User: The target is the propanediol dehydratase reactivation factor small subunit from Vagococcus.

Target sequence: MVSRPTIYITKMTPSIDIKYLLYGMEEEGIPSEIRGTTQKELIKAAYEQALKSPLAVGIAIDEKQAVLHYKNLPEEEPLFMVENKRETMMTLGKNAARLVKGIPFKLDV

Starting minibinder sequence: DSNAPLTDEELRAVREELGIAELRAYPEFGSLDAAVEAERSTYSPSQLRRILRAFRGRADDPALAPYAQ

The predicted pose of the binder on its target:
Amino acid sequence: MVSRPTIYITKMTPSIDIKYLLYGMEEEGIPSEIRGTTQKELIKAAYEQALKSPLAVGIAIDEKQAVLHYKNLPEEEPLFMVENKRETMMTLGKNAARLVKGIPFKLDV
Amino acid sequence: DSNAPLTDEELRAVREELGIAELRAYPEFGSLDAAVEAERSTYSPSQLRRILRAFRGRADDPALAPYAQ
Repeated sequence: MVSRPTIYITKMTPSIDIKYLLYGMEEEGIPSEIRGTTQKELIKAAYEQALKSPLAVGIAIDEKQAVLHYKNLPEEEPLFMVENKRETMMTLGKNAARLVKGIPFKLDV
Repeated sequence: DSNAPLTDEELRAVREELGIAELRAYPEFGSLDAAVEAERSTYSPSQLRRILRAFRGRADDPALAPYAQ
């Protein structure tokens, strides 16, 4: 049995609350899972997750920011980098799923 | 990806394909597109080109083909 493909998420500190990120992805219907990292830098951790994810989408989160990355981008140029706040995390989760589905992103403009 | 101002075609693509919700209107023609650039303090033209390229390129990613909508 093959497990379902998921977006990979890594938390730079175990205590980080990612509830709103998960709500955003759940609303858009794309599964995710939390994975560990040995990377110390946020962007590198997100890229590592994108490389490992069967869906090619990785997210890394610390207390201040979150990074959404895609394996076909240059490592140092992530798709999104946002503040770790409730609304921005919800939107980031939606956009991660929307990248997978190929539908328009939600950009706050 | 260049940091030159977005073309009219690129601005339309940013609106339609990347889901930019609302743009501040300006009185004169062409300034709406310049207003879009000015109001997007989060994203430079280079970043928007990269985002647009990634979004369009995912259509050719076989890992994502089953999830296309």

Expert: None of these binders has been made or assayed, so every structure and every effect on binding is a computed prediction.

User: Say what I20P/R58Q does to the interaction with the target.

Expert: Nothing notable is predicted, and the starting design remains the incumbent, the best design so far. The binder's Ile20 is in helix 1 and its Arg58 in helix 3. Proline tends to disrupt a helix, and glutamine removes a positive charge, but neither version settles into a reliable position on the target, so there are no contacts to compare.

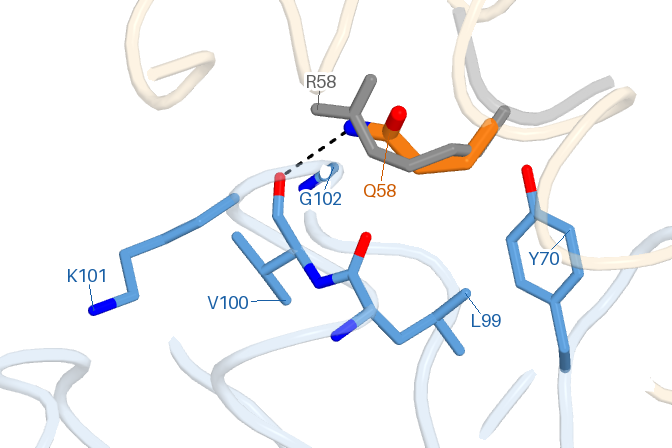
The R58Q replacement near target residues Tyr70, Leu99, Val100, Lys101 and Gly102, with the old side chain gray, the new one orange and the target's residues blue. Here and below, any dashes link polar atoms that lie close in one sampled model; some don't hold up in repeat predictions, and the text doesn't count them.

User: Is the L18E mutant worse at binding the target than the incumbent?

Expert: No, it is predicted to be equivalent, and Leu18 stays. The replacement puts a negative charge in place of a hydrophobic side chain in helix 1. How the binder meets the target is uncertain both before and after.

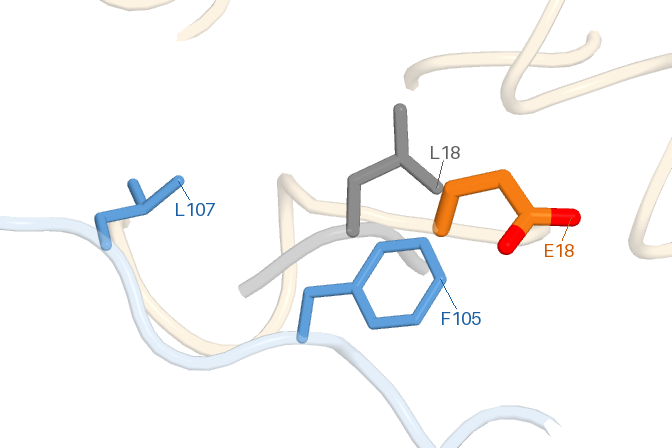
The L18E replacement, shown with the target's Phe105 and Leu107.

User: Would Q69D leave the binder binding the target any differently from the incumbent?

Expert: No, essentially no differently in the prediction, so it is not kept. The incumbent has no dependable placement, whereas in the mutant the backbone of Asp69, in the binder's terminal loop, hydrogen bonds to the backbone of the target's Lys101. That bond does not use the new carboxylate and comes with no overall gain.

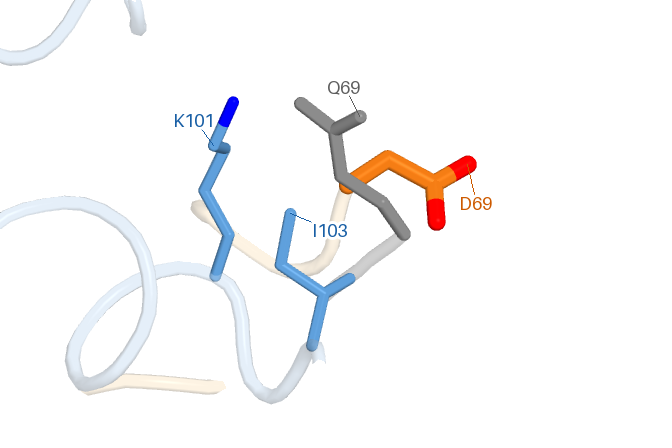
The Q69D replacement beside the target's Lys101 and Ile103.

User: Tell me if R58Q on its own compromises binding.

Expert: No, predicted binding is unchanged, and Arg58 stays. As when it accompanies I20P, this shorter, neutral side chain in helix 3 leaves the binder without a well-defined place on the target. That says little about what the position would need in a docked binder.

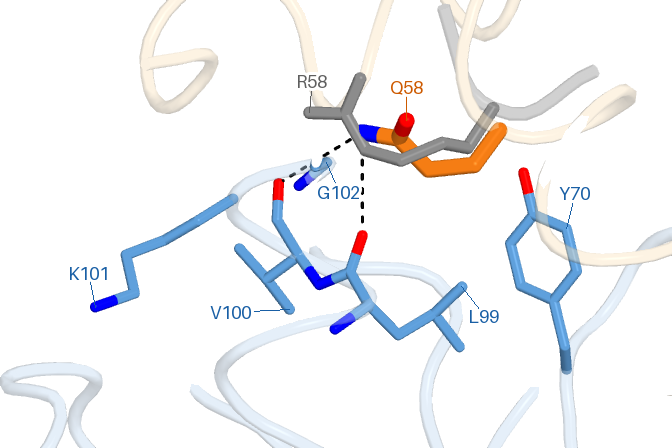
The R58Q replacement with the target's Tyr70, Leu99, Val100, Lys101 and Gly102.

User: Suppose Y43E were present. Would this binder become a poorer binder of the target?

Expert: No, it is expected to be about as good as before, and the incumbent stands. Binder loop residue Tyr43 gives up its aromatic ring for a carboxylate, a substantial chemical change, but no trustworthy contacts emerge with either.

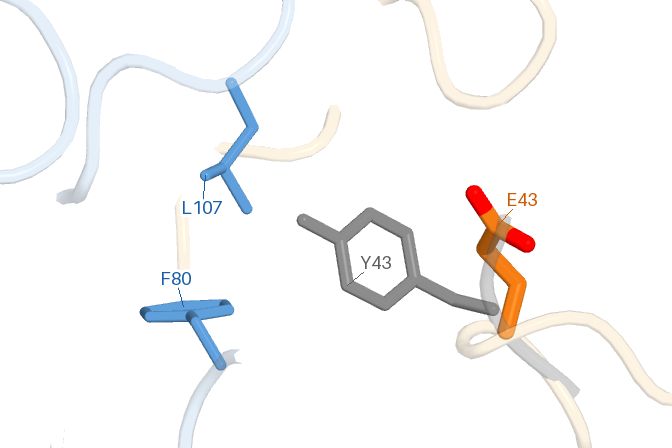
The Y43E replacement, drawn with the target's Phe80 and Leu107.

User: What does D61E do to the interaction?

Expert: The modelled interaction stays much the same, so Asp61 is retained. Glutamate keeps the negative charge at this binder loop position and extends it by a methylene group. The docking remains unresolved despite the extra reach.

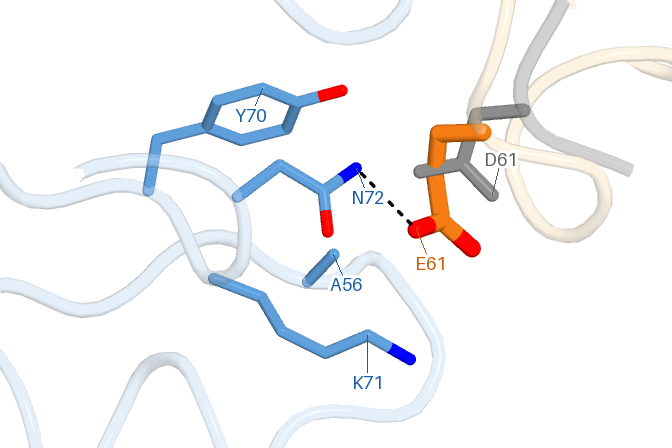
The D61E replacement near the target's Ala56, Tyr70, Lys71 and Asn72.

User: Is the R50K mutant a worse binder than the incumbent?

Expert: No, the two are predicted to be equivalent, and Arg50 stays. Lysine preserves the positive charge in helix 3 and hydrogen bonds to the backbone of the target's Pro78. The incumbent has no reliable contacts to set against this, and the bond brings no overall advantage.

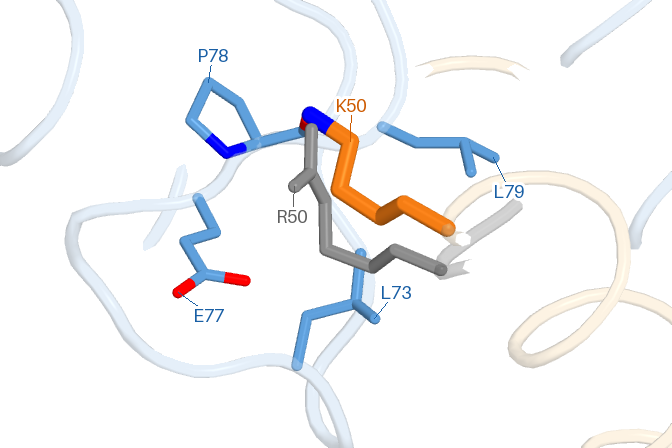
The R50K replacement with the target's Leu73, Glu77, Pro78 and Leu79.

User: Would E22Y/Y26F make the binder bind any differently?

Expert: Yes, it is predicted to bind far more strongly, and this mutant becomes the incumbent. The previously unplaced binder now adopts a defined pose. Its Tyr22, in helix 1, lies against the target's Pro104 and Leu107 and hydrogen bonds to the backbone of Phe105. Binder Phe26, in the following loop, rests against the target's Lys106.

An aromatic ring plausibly suits this largely nonpolar stretch better than glutamate does, and the tyrosine hydroxyl can satisfy an exposed backbone group. Since the replacements arrive together, though, neither can be credited alone.

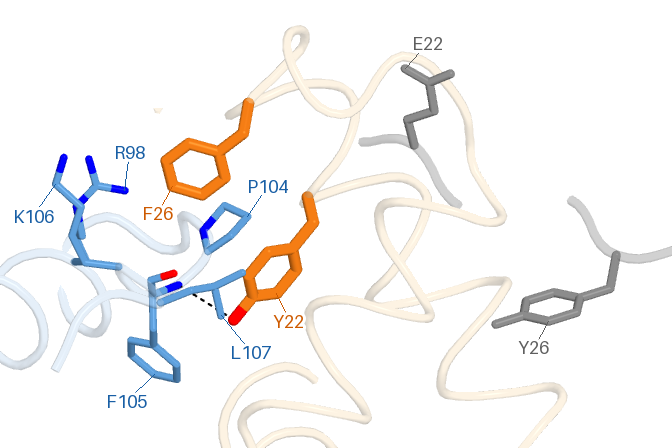
The E22Y/Y26F replacements, with the old binder laid onto the new pose, beside the target's Arg98, Pro104, Phe105, Lys106 and Leu107.

User: Tell me if R50E compromises binding.

Expert: Yes, predicted binding is severely compromised, and the mutant is dropped. In the incumbent, Arg50 of helix 3 lies along the target's Glu77 and hydrogen bonds to the backbone of Pro78. With glutamate, the defined pose is lost. The likely reason is that it brings a negative charge up to Glu77 and cannot donate a hydrogen bond to a backbone carbonyl, as arginine and lysine both can.

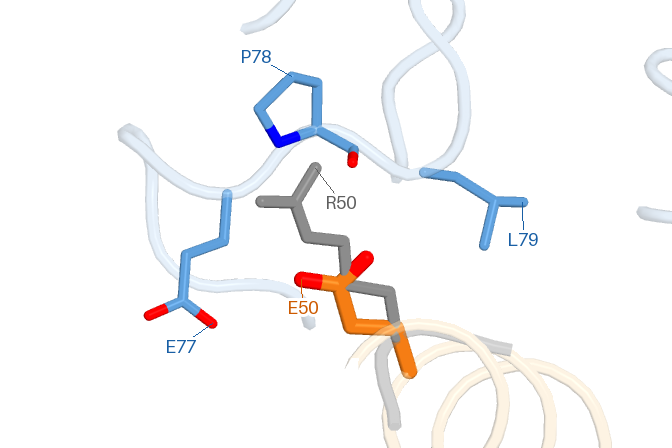
The R50E replacement next to the target's Glu77, Pro78 and Leu79.

User: Suppose Q69V were present. Would the binder become a poorer one?

Expert: Yes, a poorer one according to the prediction, so Gln69 stays. At the binder's tail, glutamine and valine both make the backbone hydrogen bond to the target's Lys101, and both nestle against Lys101 and Ile103. The contacts therefore do not explain the loss. This exposed end may prefer a polar residue, which would fit the neutral result for aspartate, although that comes from the poorly docked starting design.

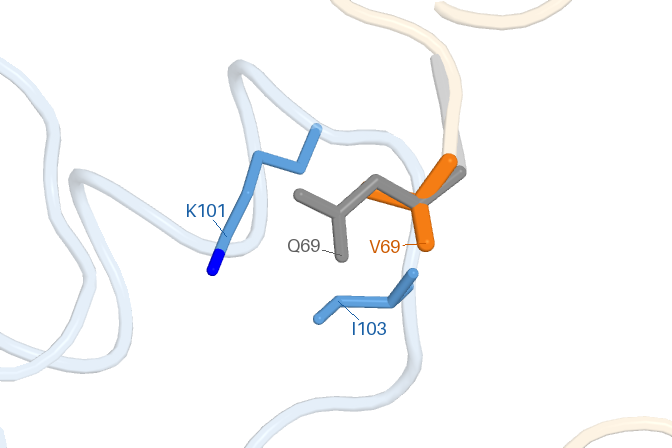
The Q69V replacement beside the target's Lys101 and Ile103.

User: Say what G57A does to the interaction with the target.

Expert: It greatly tightens the predicted interaction, giving a new incumbent. Gly57, in helix 3, hydrogen bonds through its backbone to the target's Tyr70. In this mutant's model, Ala57 only grazes Tyr70 and Asn72, and the backbone of binder Arg58 also loses its bond to Tyr70.

The gains come elsewhere. Binder Tyr43 hydrogen bonds to the backbone of the target's Lys106, while binder Arg50 and Ala54 settle against the target's Pro78 and Leu73, respectively. Alanine favors a helix much more than glycine does, so it may steady helix 3 and seat it better.

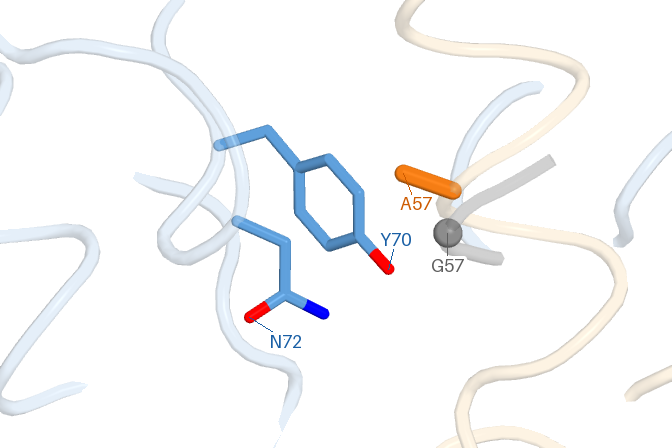
The G57A replacement with the target's Tyr70 and Asn72.

User: Is the T42Q mutant worse at binding than the incumbent?

Expert: No, it is computed to be equivalent, and Thr42 is retained. This helix 2 residue sits against the target's Leu107. The longer glutamine keeps that contact, reaches the target's Asp108, and hydrogen bonds to the backbones of Lys106 and Asp108. The extra bonds bring no clear benefit, perhaps because they merely replace bonds to water.

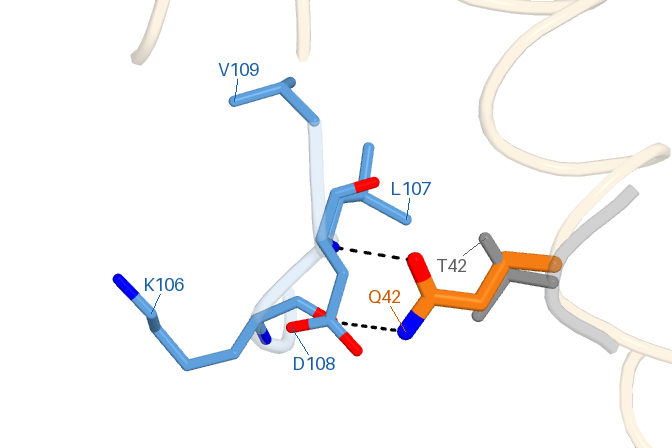
The T42Q replacement near the target's Lys106, Leu107, Asp108 and Val109.

User: Would A68D change how the binder binds the target?

Expert: Yes, it is expected to bind more strongly, and the mutant takes over as incumbent. Position 68, in the binder's terminal loop, only brushes the target's Lys101 as either alanine or aspartate, so direct contacts do not account for the gain. Longer-range attraction between the carboxylate and the lysine is a possibility, but no salt bridge appears.

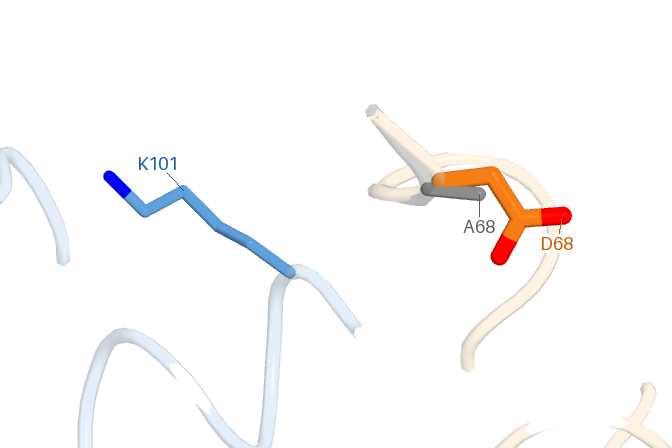
The A68D replacement beside the target's Lys101.

User: Does R53K compromise binding?

Expert: No, predicted binding is intact, though without a gain, so Arg53 stays. From helix 3, both arginine and lysine lie against the target's Leu73 and Pro74 and form a salt bridge with Glu77. A long aliphatic stem with a positive tip seems to be enough here.

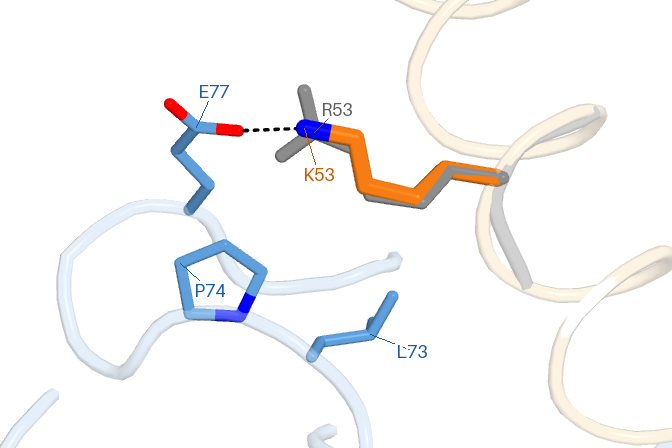
The R53K replacement with the target's Leu73, Pro74 and Glu77.

User: Suppose A38Q/D61N were present. Would this be a poorer binder of the target?

Expert: Yes, it is predicted to be poorer, and neither replacement is kept. Binder position 38, in helix 2, makes only marginal contact with the target's Leu107 before and after. Binder loop residue Asp61 hydrogen bonds to the target's Tyr70 and Asn72, whereas Asn61 keeps only the bond to Tyr70. Binder Arg58 also stops pressing on Tyr70, while binder Phe26 regains contact with the target's Lys106. The weakened hold around Tyr70 and Asn72 is a plausible cause, but the effects of the two replacements cannot be separated.

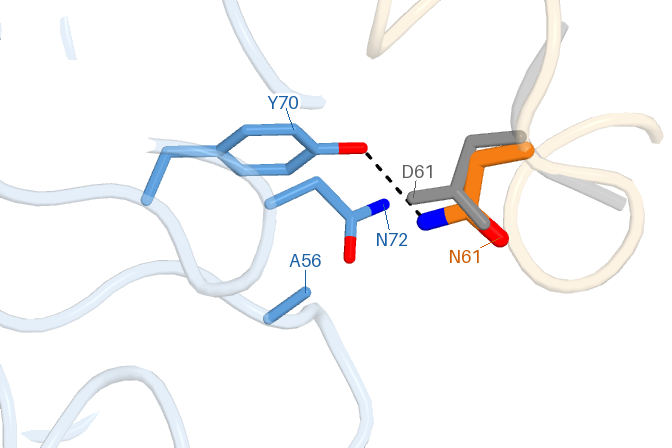
The D61N replacement near the target's Ala56, Tyr70 and Asn72.

User: What does A25E do to the interaction?

Expert: Nothing notable; the predicted interaction holds, and Ala25 stays. In helix 1, the alanine just skims the target's Pro104. Glutamate makes fuller contact with it and adds a salt bridge to the target's Arg98. An exposed ion pair may gain little once the cost of shedding water and ordering flexible side chains is paid.

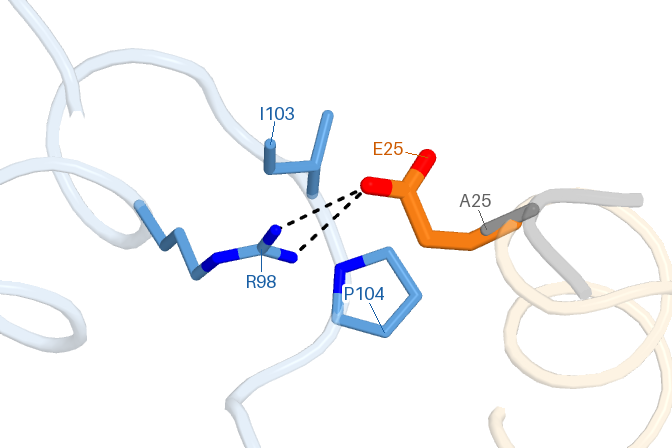
The A25E replacement with the target's Arg98, Ile103 and Pro104.

User: Which design is best overall?

Expert: The one carrying E22Y/Y26F/G57A/A68D. It has a confidently modelled interface and is predicted to bind far better than the starting design.

Its sequence: DSNAPLTDEELRAVREELGIAYLRAFPEFGSLDAAVEAERSTYSPSQLRRILRAFRARADDPALAPYDQ

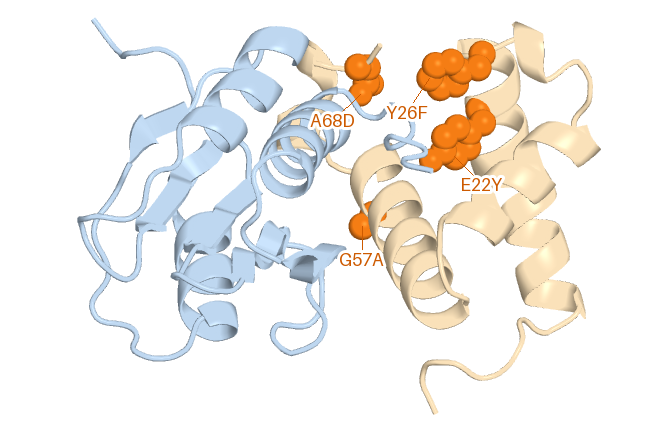
The whole final complex, with the target pale blue, the binder pale orange and the side chains that differ from the start as orange spheres.

User: What does this target want from a binder?

Expert: The predictions favor aromatic and nonpolar cover for the target's Phe80, Pro104, Phe105 and Leu107. The binder's Tyr22 and Tyr43 provide rings and also hydrogen bond to the target's backbone, supported by binder Ala21, Phe29, Thr42 and Ile51. Phe26 accompanies Tyr22, but its own contribution is unresolved.

Along helix 3, the predictions favor positive side chains at binder positions 50 and 53, facing the target's Glu77, and alanine over glycine at 57. In the final model, the backbone of Ala57 does hydrogen bond to the target's Tyr70. Binder Gln47 bonds to the backbone of the target's Leu79, and binder Arg58 to those of Leu99 and Val100.

Further along, binder Asp61 bonds to the target's Tyr70 and Asn72, and binder Leu64 and Tyr67 cover the target's Leu55 and Val100. Near the target's Lys101, aspartate is favored at binder position 68 and glutamine at 69.

The predictions argue most strongly against a negative charge at binder position 50. They also disfavor valine at 69 and the A38Q/D61N combination, and they give no clear reward for extra polar contacts from positions 25 and 42.